Mutating a minibinder against a Vibrionaceae Lon N-terminal domain-containing protein

The target is a Lon N-terminal domain-containing protein from Vibrionaceae.

Target sequence: MQLGLFPLPLFLLPGGITKLRIFEPRYVRLVKESMAEQKGFVLAMKEGDAICTYGTHVQIIDFETLPDGLLGITIKGLSRVKLSHIDKENDGLWVGHTEALPDWPPSNADTGLLGEALKALFKTHPEHASQYEEVLCFNDVNWVCQRWLEVLPLANNQRQWFIAQHDAEDAMQFITVLLTEETQREY

Starting binder: SVDRERYFELYEAIIELEIEAFYKEEDGRFLDEAERIKAYVEELKKEYLRPLRELVREVYDELRGGRNQ

Backbone model:
């Protein structure tokens, strides 16, 4: 399936929720087409002049006209995707073929320290947490790891590597080491 | 408390600066400014791990039940 690509320096994973301000005509077109066809778009990453291999297929779950007349949207991550046949249309909008990656398999692993720490982080910032009020899953290791990866200061190559993983195991180990030690790691 | 509030202020500032640098780079007329913003963002990213590590240490201590008697 071909989708429009929105290359932003923003990391969103399945179940993640965030808001965007849309002001460029090509991205207003992307939003309109994504809603009219009920297909969403890909939140992609860009390195130099190239679109990175992996992205997140997102759904628009709310929209509004902001006070300054710009379009505001709320998006939710649906699935991780591998991109191919990437092209740029005449107005500069990137498009690409998407192959959905399987969701990380359900896990009964204890979220332990990471789950409790994420809950504590959300408690101190209820405006951020309010986006998830109906879908908070602090006892789900996949959800917890994905929420941590979204807020950590990762480089694009690290983000690409985590999108490509088949389960939460490497993410859980990375997050734990990063947050309990002072050493930085790059992947 | 105050350090935790500073984390989200840094997080939001980093996102806004990254998006600004992205659009300036896409424009092409502001490449030097985009590069300066990216460098500044990398310095900010180093600063916000500390409050996250402090939060995790506090939660760890509470789970052990040792310090809040």
């Amino acid at each position: 399936m071909q989708l429009g690509l929105f290359p932003l320096p923003l990391f969103l994973l399945p179940g993640g929720i965030t808001k965007l301000r849309i002001f460029e005509p090509r991205y207003v077109r992307l939003v309109k087409e994504s809603m009219a066809e009920q297909k969403g778009f890909v939140l992609a990453m860009k390195e130099g002049d190239a679109i990175c291999t992996y992205g997140t297929h997102v759904q628009i779950i709310d929209f509004e006209t902001l006070p300054d007349g710009l379009l505001g949207i709320t998006i939710k991550g649906l699935s991780r995707v591998k991109l191919s046949h990437i092209d740029k249309e005449n107005d500069g909008l990137w498009v690409g073929h998407t192959e959905a990656l399987p969701d990380w398999p359900p896990s009964n692993a204890d979220t332990g320290l990471l789950g409790e720490a994420l809950k504590a982080l959300f408690k101190t910032h209820p405006e951020h947490a309010s986006q998830y009020e109906e879908v908070l899953c602090f006892n789900d290791v996949n959800w917890v790891c994905q929420r941590w990866l979204e807020v950590l200061p990762l480089a694009n190559n690290q983000r690409q590597w985590f999108i490509a993983q088949h389960d939460a195991e490497d993410a859980m180990q990375f997050i734990t080491v990063l947050l309990t030690e002072e050493t930085q790691r790059e992947y | 408390s105050v350090d935790r509030e500073r984390y989200f202020e840094l997080y939001e500032a980093i996102i806004e600066l990254e998006i600004e640098a992205f659009y300036k780079e896409e424009d092409g007329r502001f490449l030097d400014e985009a590069e300066r913003i990216k460098a500044y963002v990398e310095e900010l990213k180093k600063e916000y791990l500390r409050p996250l590590r402090e939060l995790v240490r506090e939660v760890y201590d509470e789970l052990r039940g040792g310090r809040n008697q």

All structures and binding effects here are computed, not measured.

For binding to the target, Y23R is predicted to be inconsequential. The tyrosine, in the binder's first helix, lies against target F23 and E24. Arginine keeps only the F23 contact and forms no salt bridge with E24. The starting design remains the reference, meaning the best design so far and the parent of the next mutant.

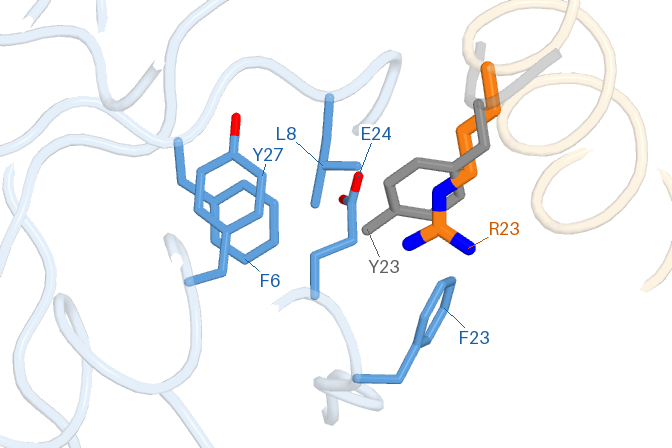
Y23R, with the old side chain in gray, the new one in orange and target residues, including F23 and E24, in blue. In every panel, a dashed line is a polar contact in that particular model; the description keeps to bonds found in a majority of the models.

Engineered into the reference, the K45R mutation preserves predicted binding and is not kept. Either side chain reaches target P153 from the second helix. Arginine also comes near the like-charged target R159, at no evident cost.

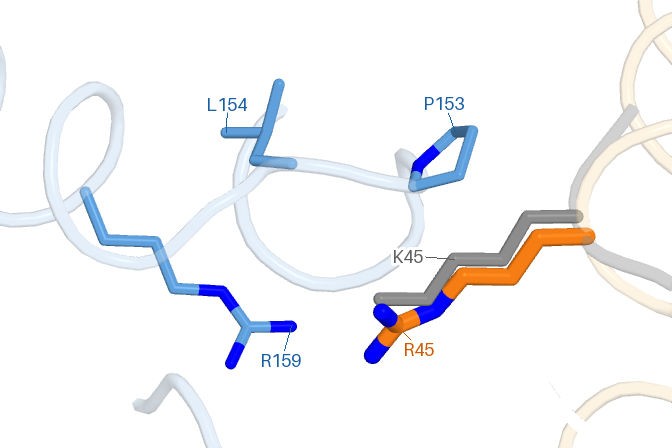
K45R with target P153, L154 and R159.

The way I see it, F8A is a gain for predicted binding. In the first helix, phenylalanine meets target H125 and H128, while alanine touches only H125. Elsewhere, binder Y23 picks up target L8, binder L52 loses target W148, and binder R53 loses a hydrogen bond to the backbone of target E181. Perhaps the ring crowds the histidines. This mutant becomes the reference.

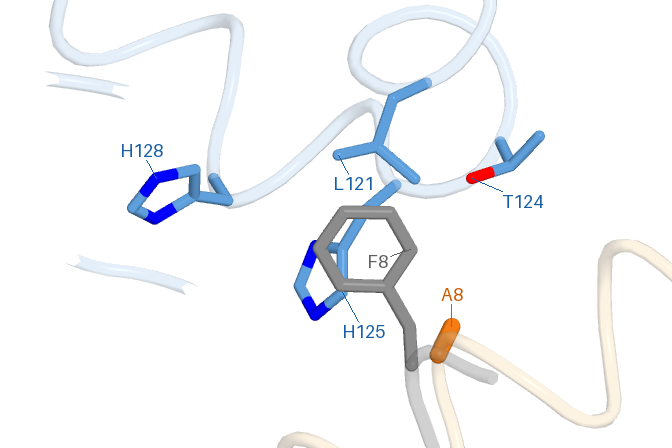
F8A with target L121, T124, H125 and H128.

E18Q in the binder is expected to leave affinity intact. Glutamate and glutamine both rest against target P9 from the first helix, so the charge seems dispensable there. The reference stays.

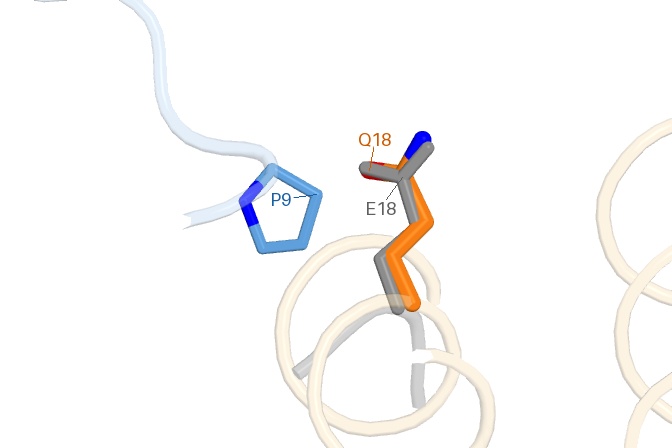
E18Q beside target P9.

Honestly, the L49A mutant looks like a step backward in the predictions, and it is dropped. This second-helix leucine spans target P153 and L178, whereas alanine has no lasting contact with the target. Some first-helix contacts shift too, but the likeliest cause is the loss of hydrophobic contact when the side chain is shortened.

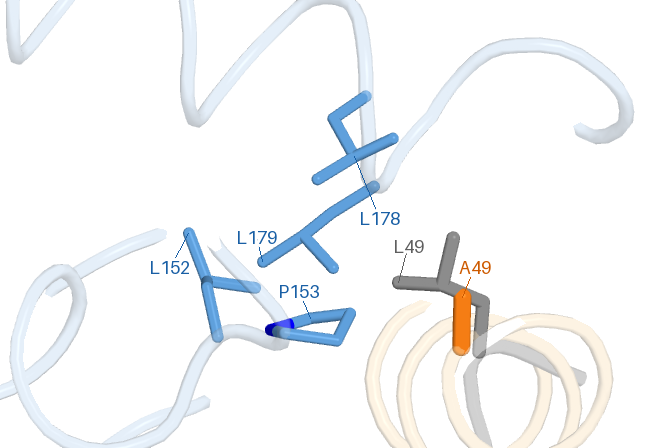
L49A with target L152, P153, L178 and L179.

For modelled binding, V59D is very harmful. Valine, late in the second helix, nestles among target L113, E116 and A117. Aspartate loses L113 and only grazes target E116, A117 and A120. A carboxylate is costly to take out of water, and this one may also be repelled by E116. The reference keeps valine.

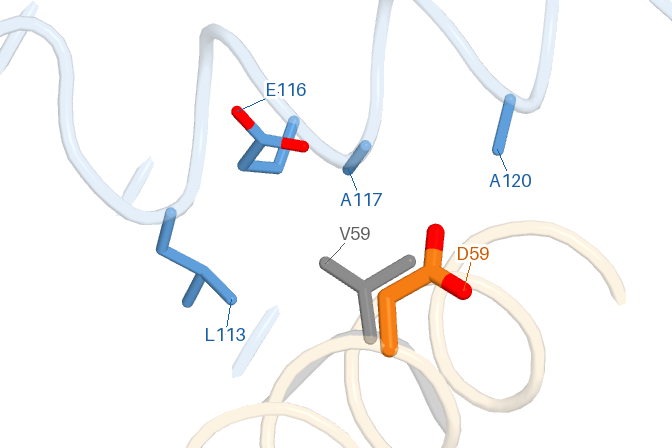
V59D with target L113, E116, A117 and A120.

Built into the reference, the Y7I mutation tightens predicted binding. The first-helix tyrosine leans on target L121, which isoleucine hardly reaches, so the contacts do not explain the gain. The reference now carries Y7I+F8A.

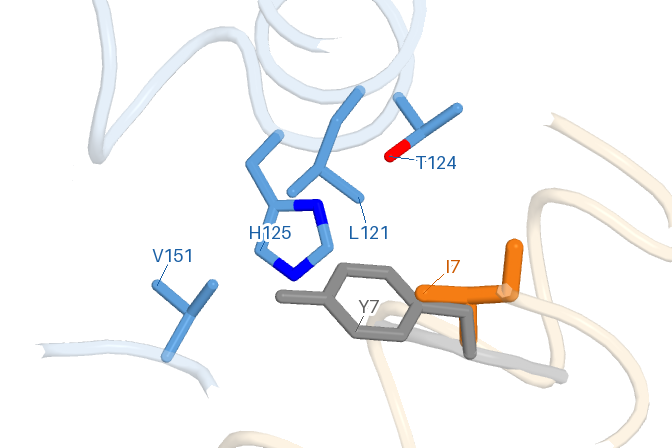
Y7I with target L121, T124, H125 and V151.

As I read it, Y11L is a non-event for computed binding, and it is not kept. Tyrosine touches target H125 and V151 from the first helix, and leucine retains only V151. A nonpolar contact with that valine may be all this position needs.

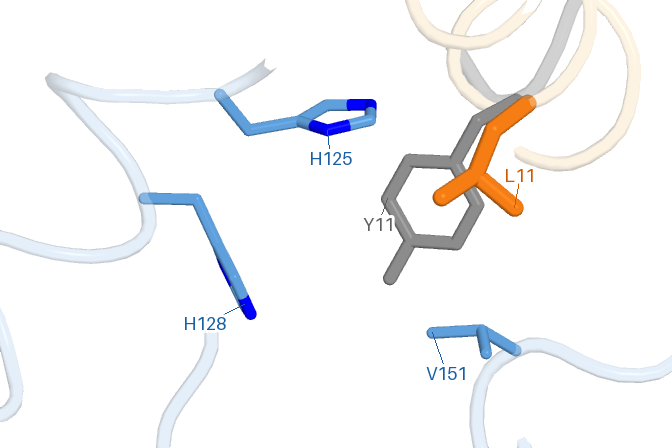
Y11L with target H125, H128 and V151.

L55W in the binder is expected to lower affinity sharply. Leucine in the second helix sits against target A120 and L121. Tryptophan keeps both, adds target T124 and hydrogen bonds to the backbone of target A117, while binder Y11 loses target H125. Extra contacts need not mean a better fit, and I suspect the indole is too bulky to lie between these helices. Leucine stays.

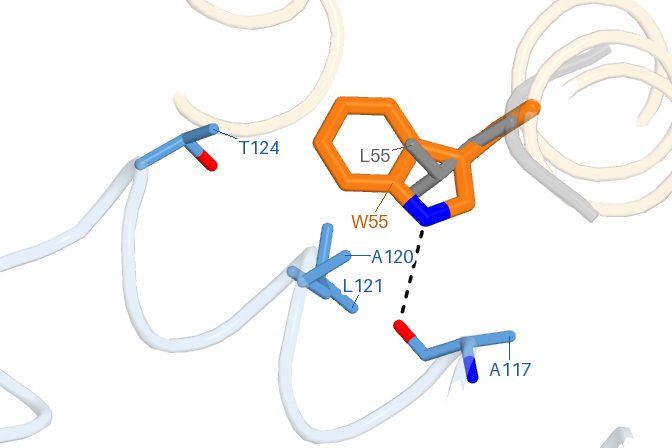
L55W with target A117, A120, L121 and T124.

Honestly, the Y23W mutant looks like a wash for predicted binding. Tryptophan keeps the tyrosine's contacts with target L8, F23 and E24 and extends to target F6 and Y27. The wider footprint brings no evident benefit, and the reference is unchanged.

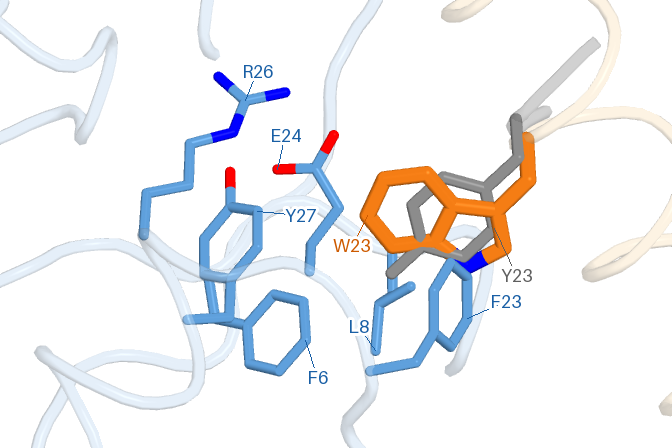
Y23W with target F6, L8, F23, E24 and Y27.

For binding to the target, Y23K is computed to make little difference. Lysine holds on to target F23 but lets go of L8 and E24. Tyrosine stays, though the position appears tolerant, perhaps because rings and long basic side chains can all offer carbon atoms to that phenylalanine.

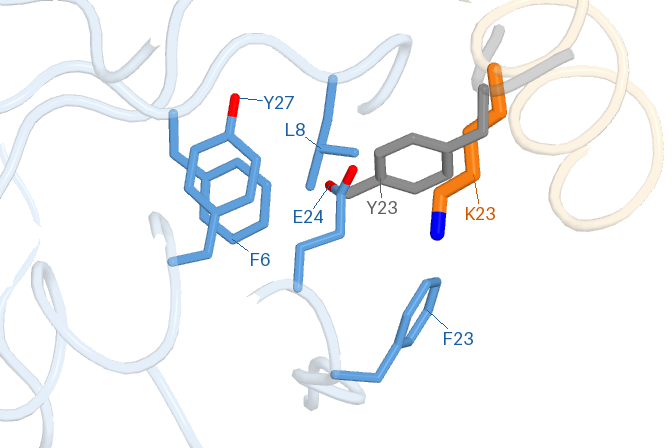
Y23K with target L8, F23 and E24.

Introduced into the reference, the F22Y mutation preserves modelled binding. Both rings reach from the first helix to cover target P7, L8 and P9. Tyrosine adds a hydrogen bond to the P7 backbone and gives up contact with target K46. The shared ring may be what matters, and phenylalanine is retained.

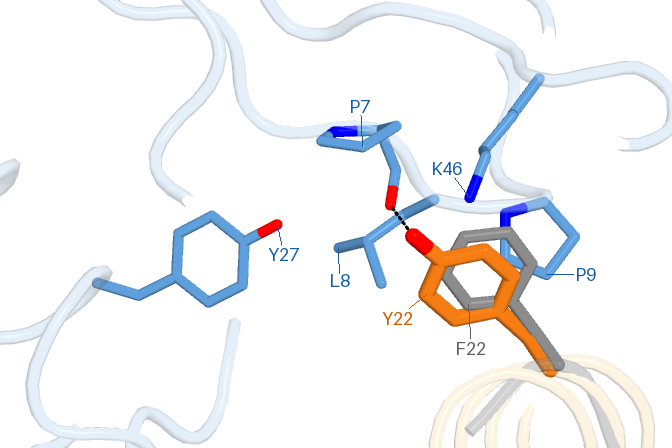
F22Y with target P7, L8, P9 and K46.

The way I see it, R50S is neutral for predicted binding. This second-helix arginine only brushes target E182, and serine has no consistent partner, so there is probably little to lose. The reference stands.

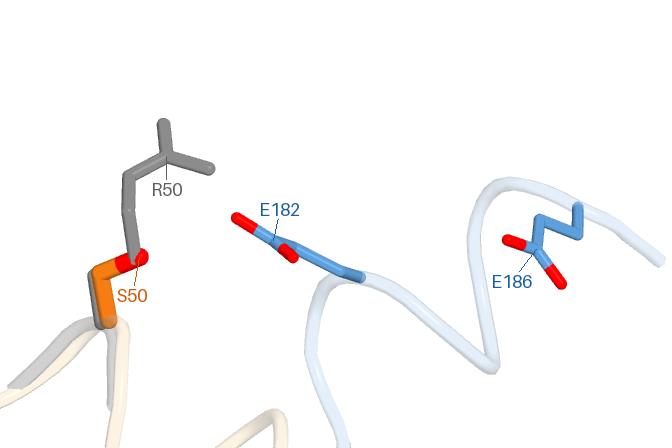
R50S with target E182 and E186.

R4L+E18V in the binder is expected to leave affinity about where it is. Leucine, in the loop before the first helix, touches target T124 just as arginine does, and valine keeps glutamate's contact with target P9. Binder I19 moves from target P9 to L8, binder F22 trades target K46 for F6 and Y27, and binder Y23 loses target L8. Neither charge looks essential, and neither mutation is carried forward.

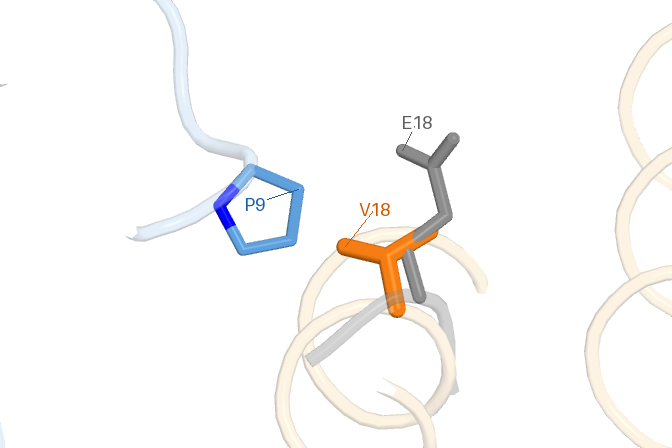
E18V beside target P9.

Frankly, the I7Q+V59L mutant looks like a big step backward in the predictions. Glutamine swaps a faint contact with target L121 for one with H125. Leucine keeps target A117 but loses L113 and E116, and nearby binder L63 loses those same partners. The longer side chain may push the end of the second helix away, though the two mutations cannot be judged separately. Both are dropped.

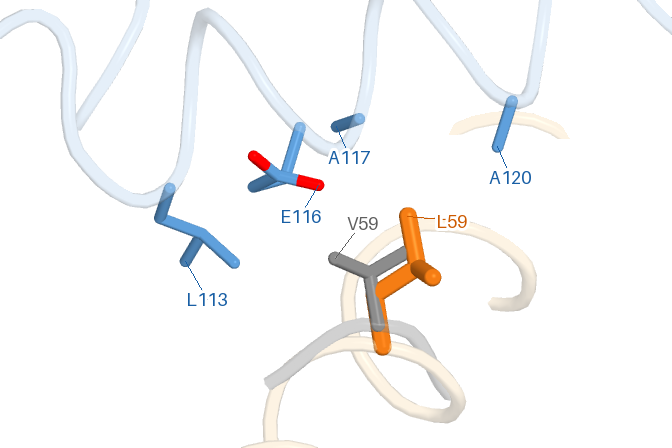
V59L with target L113, E116, A117 and A120.

For predicted binding, E26M+L52F is very harmful. In the first helix, methionine gives up glutamate's salt bridge with target K46 and lies along target E24, R26 and Y27. In the second, phenylalanine keeps leucine's contacts with target L121 and W148 but exchanges L179 for V151. Several other contacts rearrange as well. The lost charge pair, the added bulk or both could be responsible, and the reference takes neither mutation.

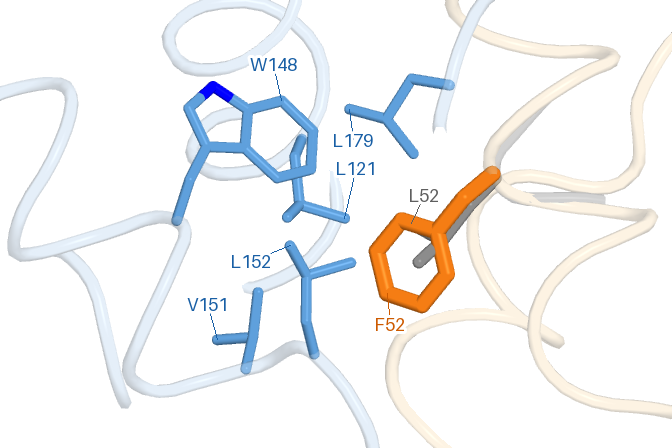
L52F with target L121, W148, V151 and L179.

Engineered into the reference, A8P+P51L tightens computed binding. Proline at binder position 8 keeps alanine's contact with target H125 and adds T124. Position 51, in the second helix, has no lasting target contact before or after, but binder R53 regains its hydrogen bond to the backbone of target E181. Binder E26 also comes near the like-charged target E24. Proline is usually easier to accommodate near the start of a helix than in the middle, so the gain could come from a snugger fit at 8, a more regular second helix or both. The pair enters the reference together.

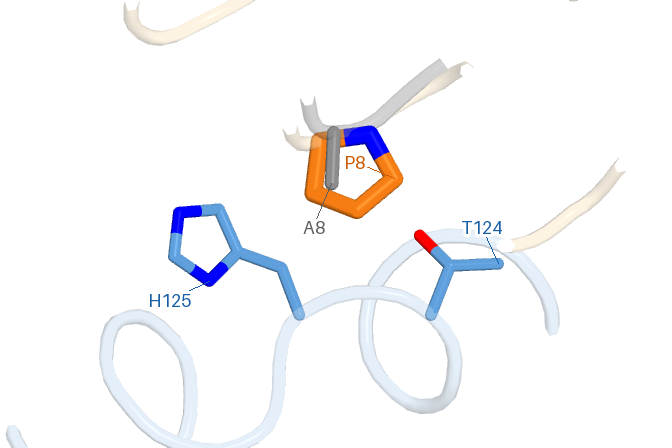
A8P with target T124 and H125.

To my eye, R57S is a non-event for predicted binding. Neither arginine nor serine makes steady contact with the target from this spot in the second helix, and the mutation is not kept.

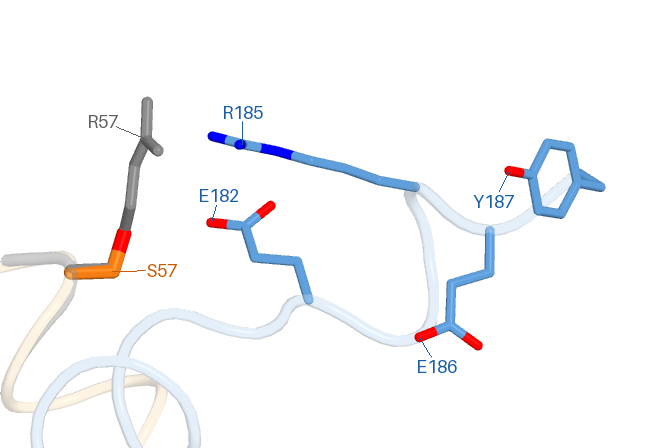
R57S with target E182, R185, E186 and Y187.

The best design overall is Y7I+F8P+P51L relative to the start. It is predicted to bind far better than the starting binder, and its interface is modelled with confidence.

Final binder: SVDRERIPELYEAIIELEIEAFYKEEDGRFLDEAERIKAYVEELKKEYLRLLRELVREVYDELRGGRNQ

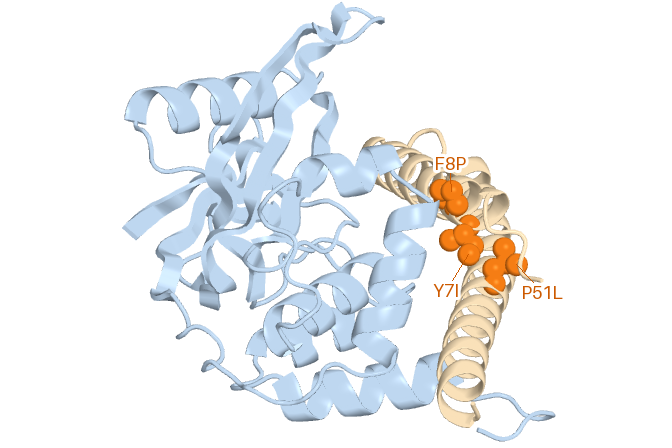
The final complex, with the target in pale blue, the binder in pale orange and the side chains that differ from the start as orange spheres.

For this target, the predictions favor medium-sized aliphatic side chains along the binder's second helix: L49 against target L178, L52 and L55 around target L121, and V59 among target L113, E116 and A117. They disfavor trimming position 49 to alanine, enlarging 55 to tryptophan or putting aspartate at 59. Phenylalanine at 52 and leucine at 59 are suspect too, although each appears only in a double mutant.

On the first helix, the predictions favor isoleucine over tyrosine at 7 and a compact residue at 8, facing target H125, with proline at 8 and leucine at 51 the best combination tried. The best design also keeps an aromatic ring at 22 over target P7, L8 and P9, and glutamate at 26 paired with target R26 and K46, though neither feature is removed on its own. Binder positions 4, 11, 18, 23, 45, 50 and 57 tolerate the substitutions tried, so there is room to vary them while avoiding changes of size or charge along the hydrophobic face of the second helix.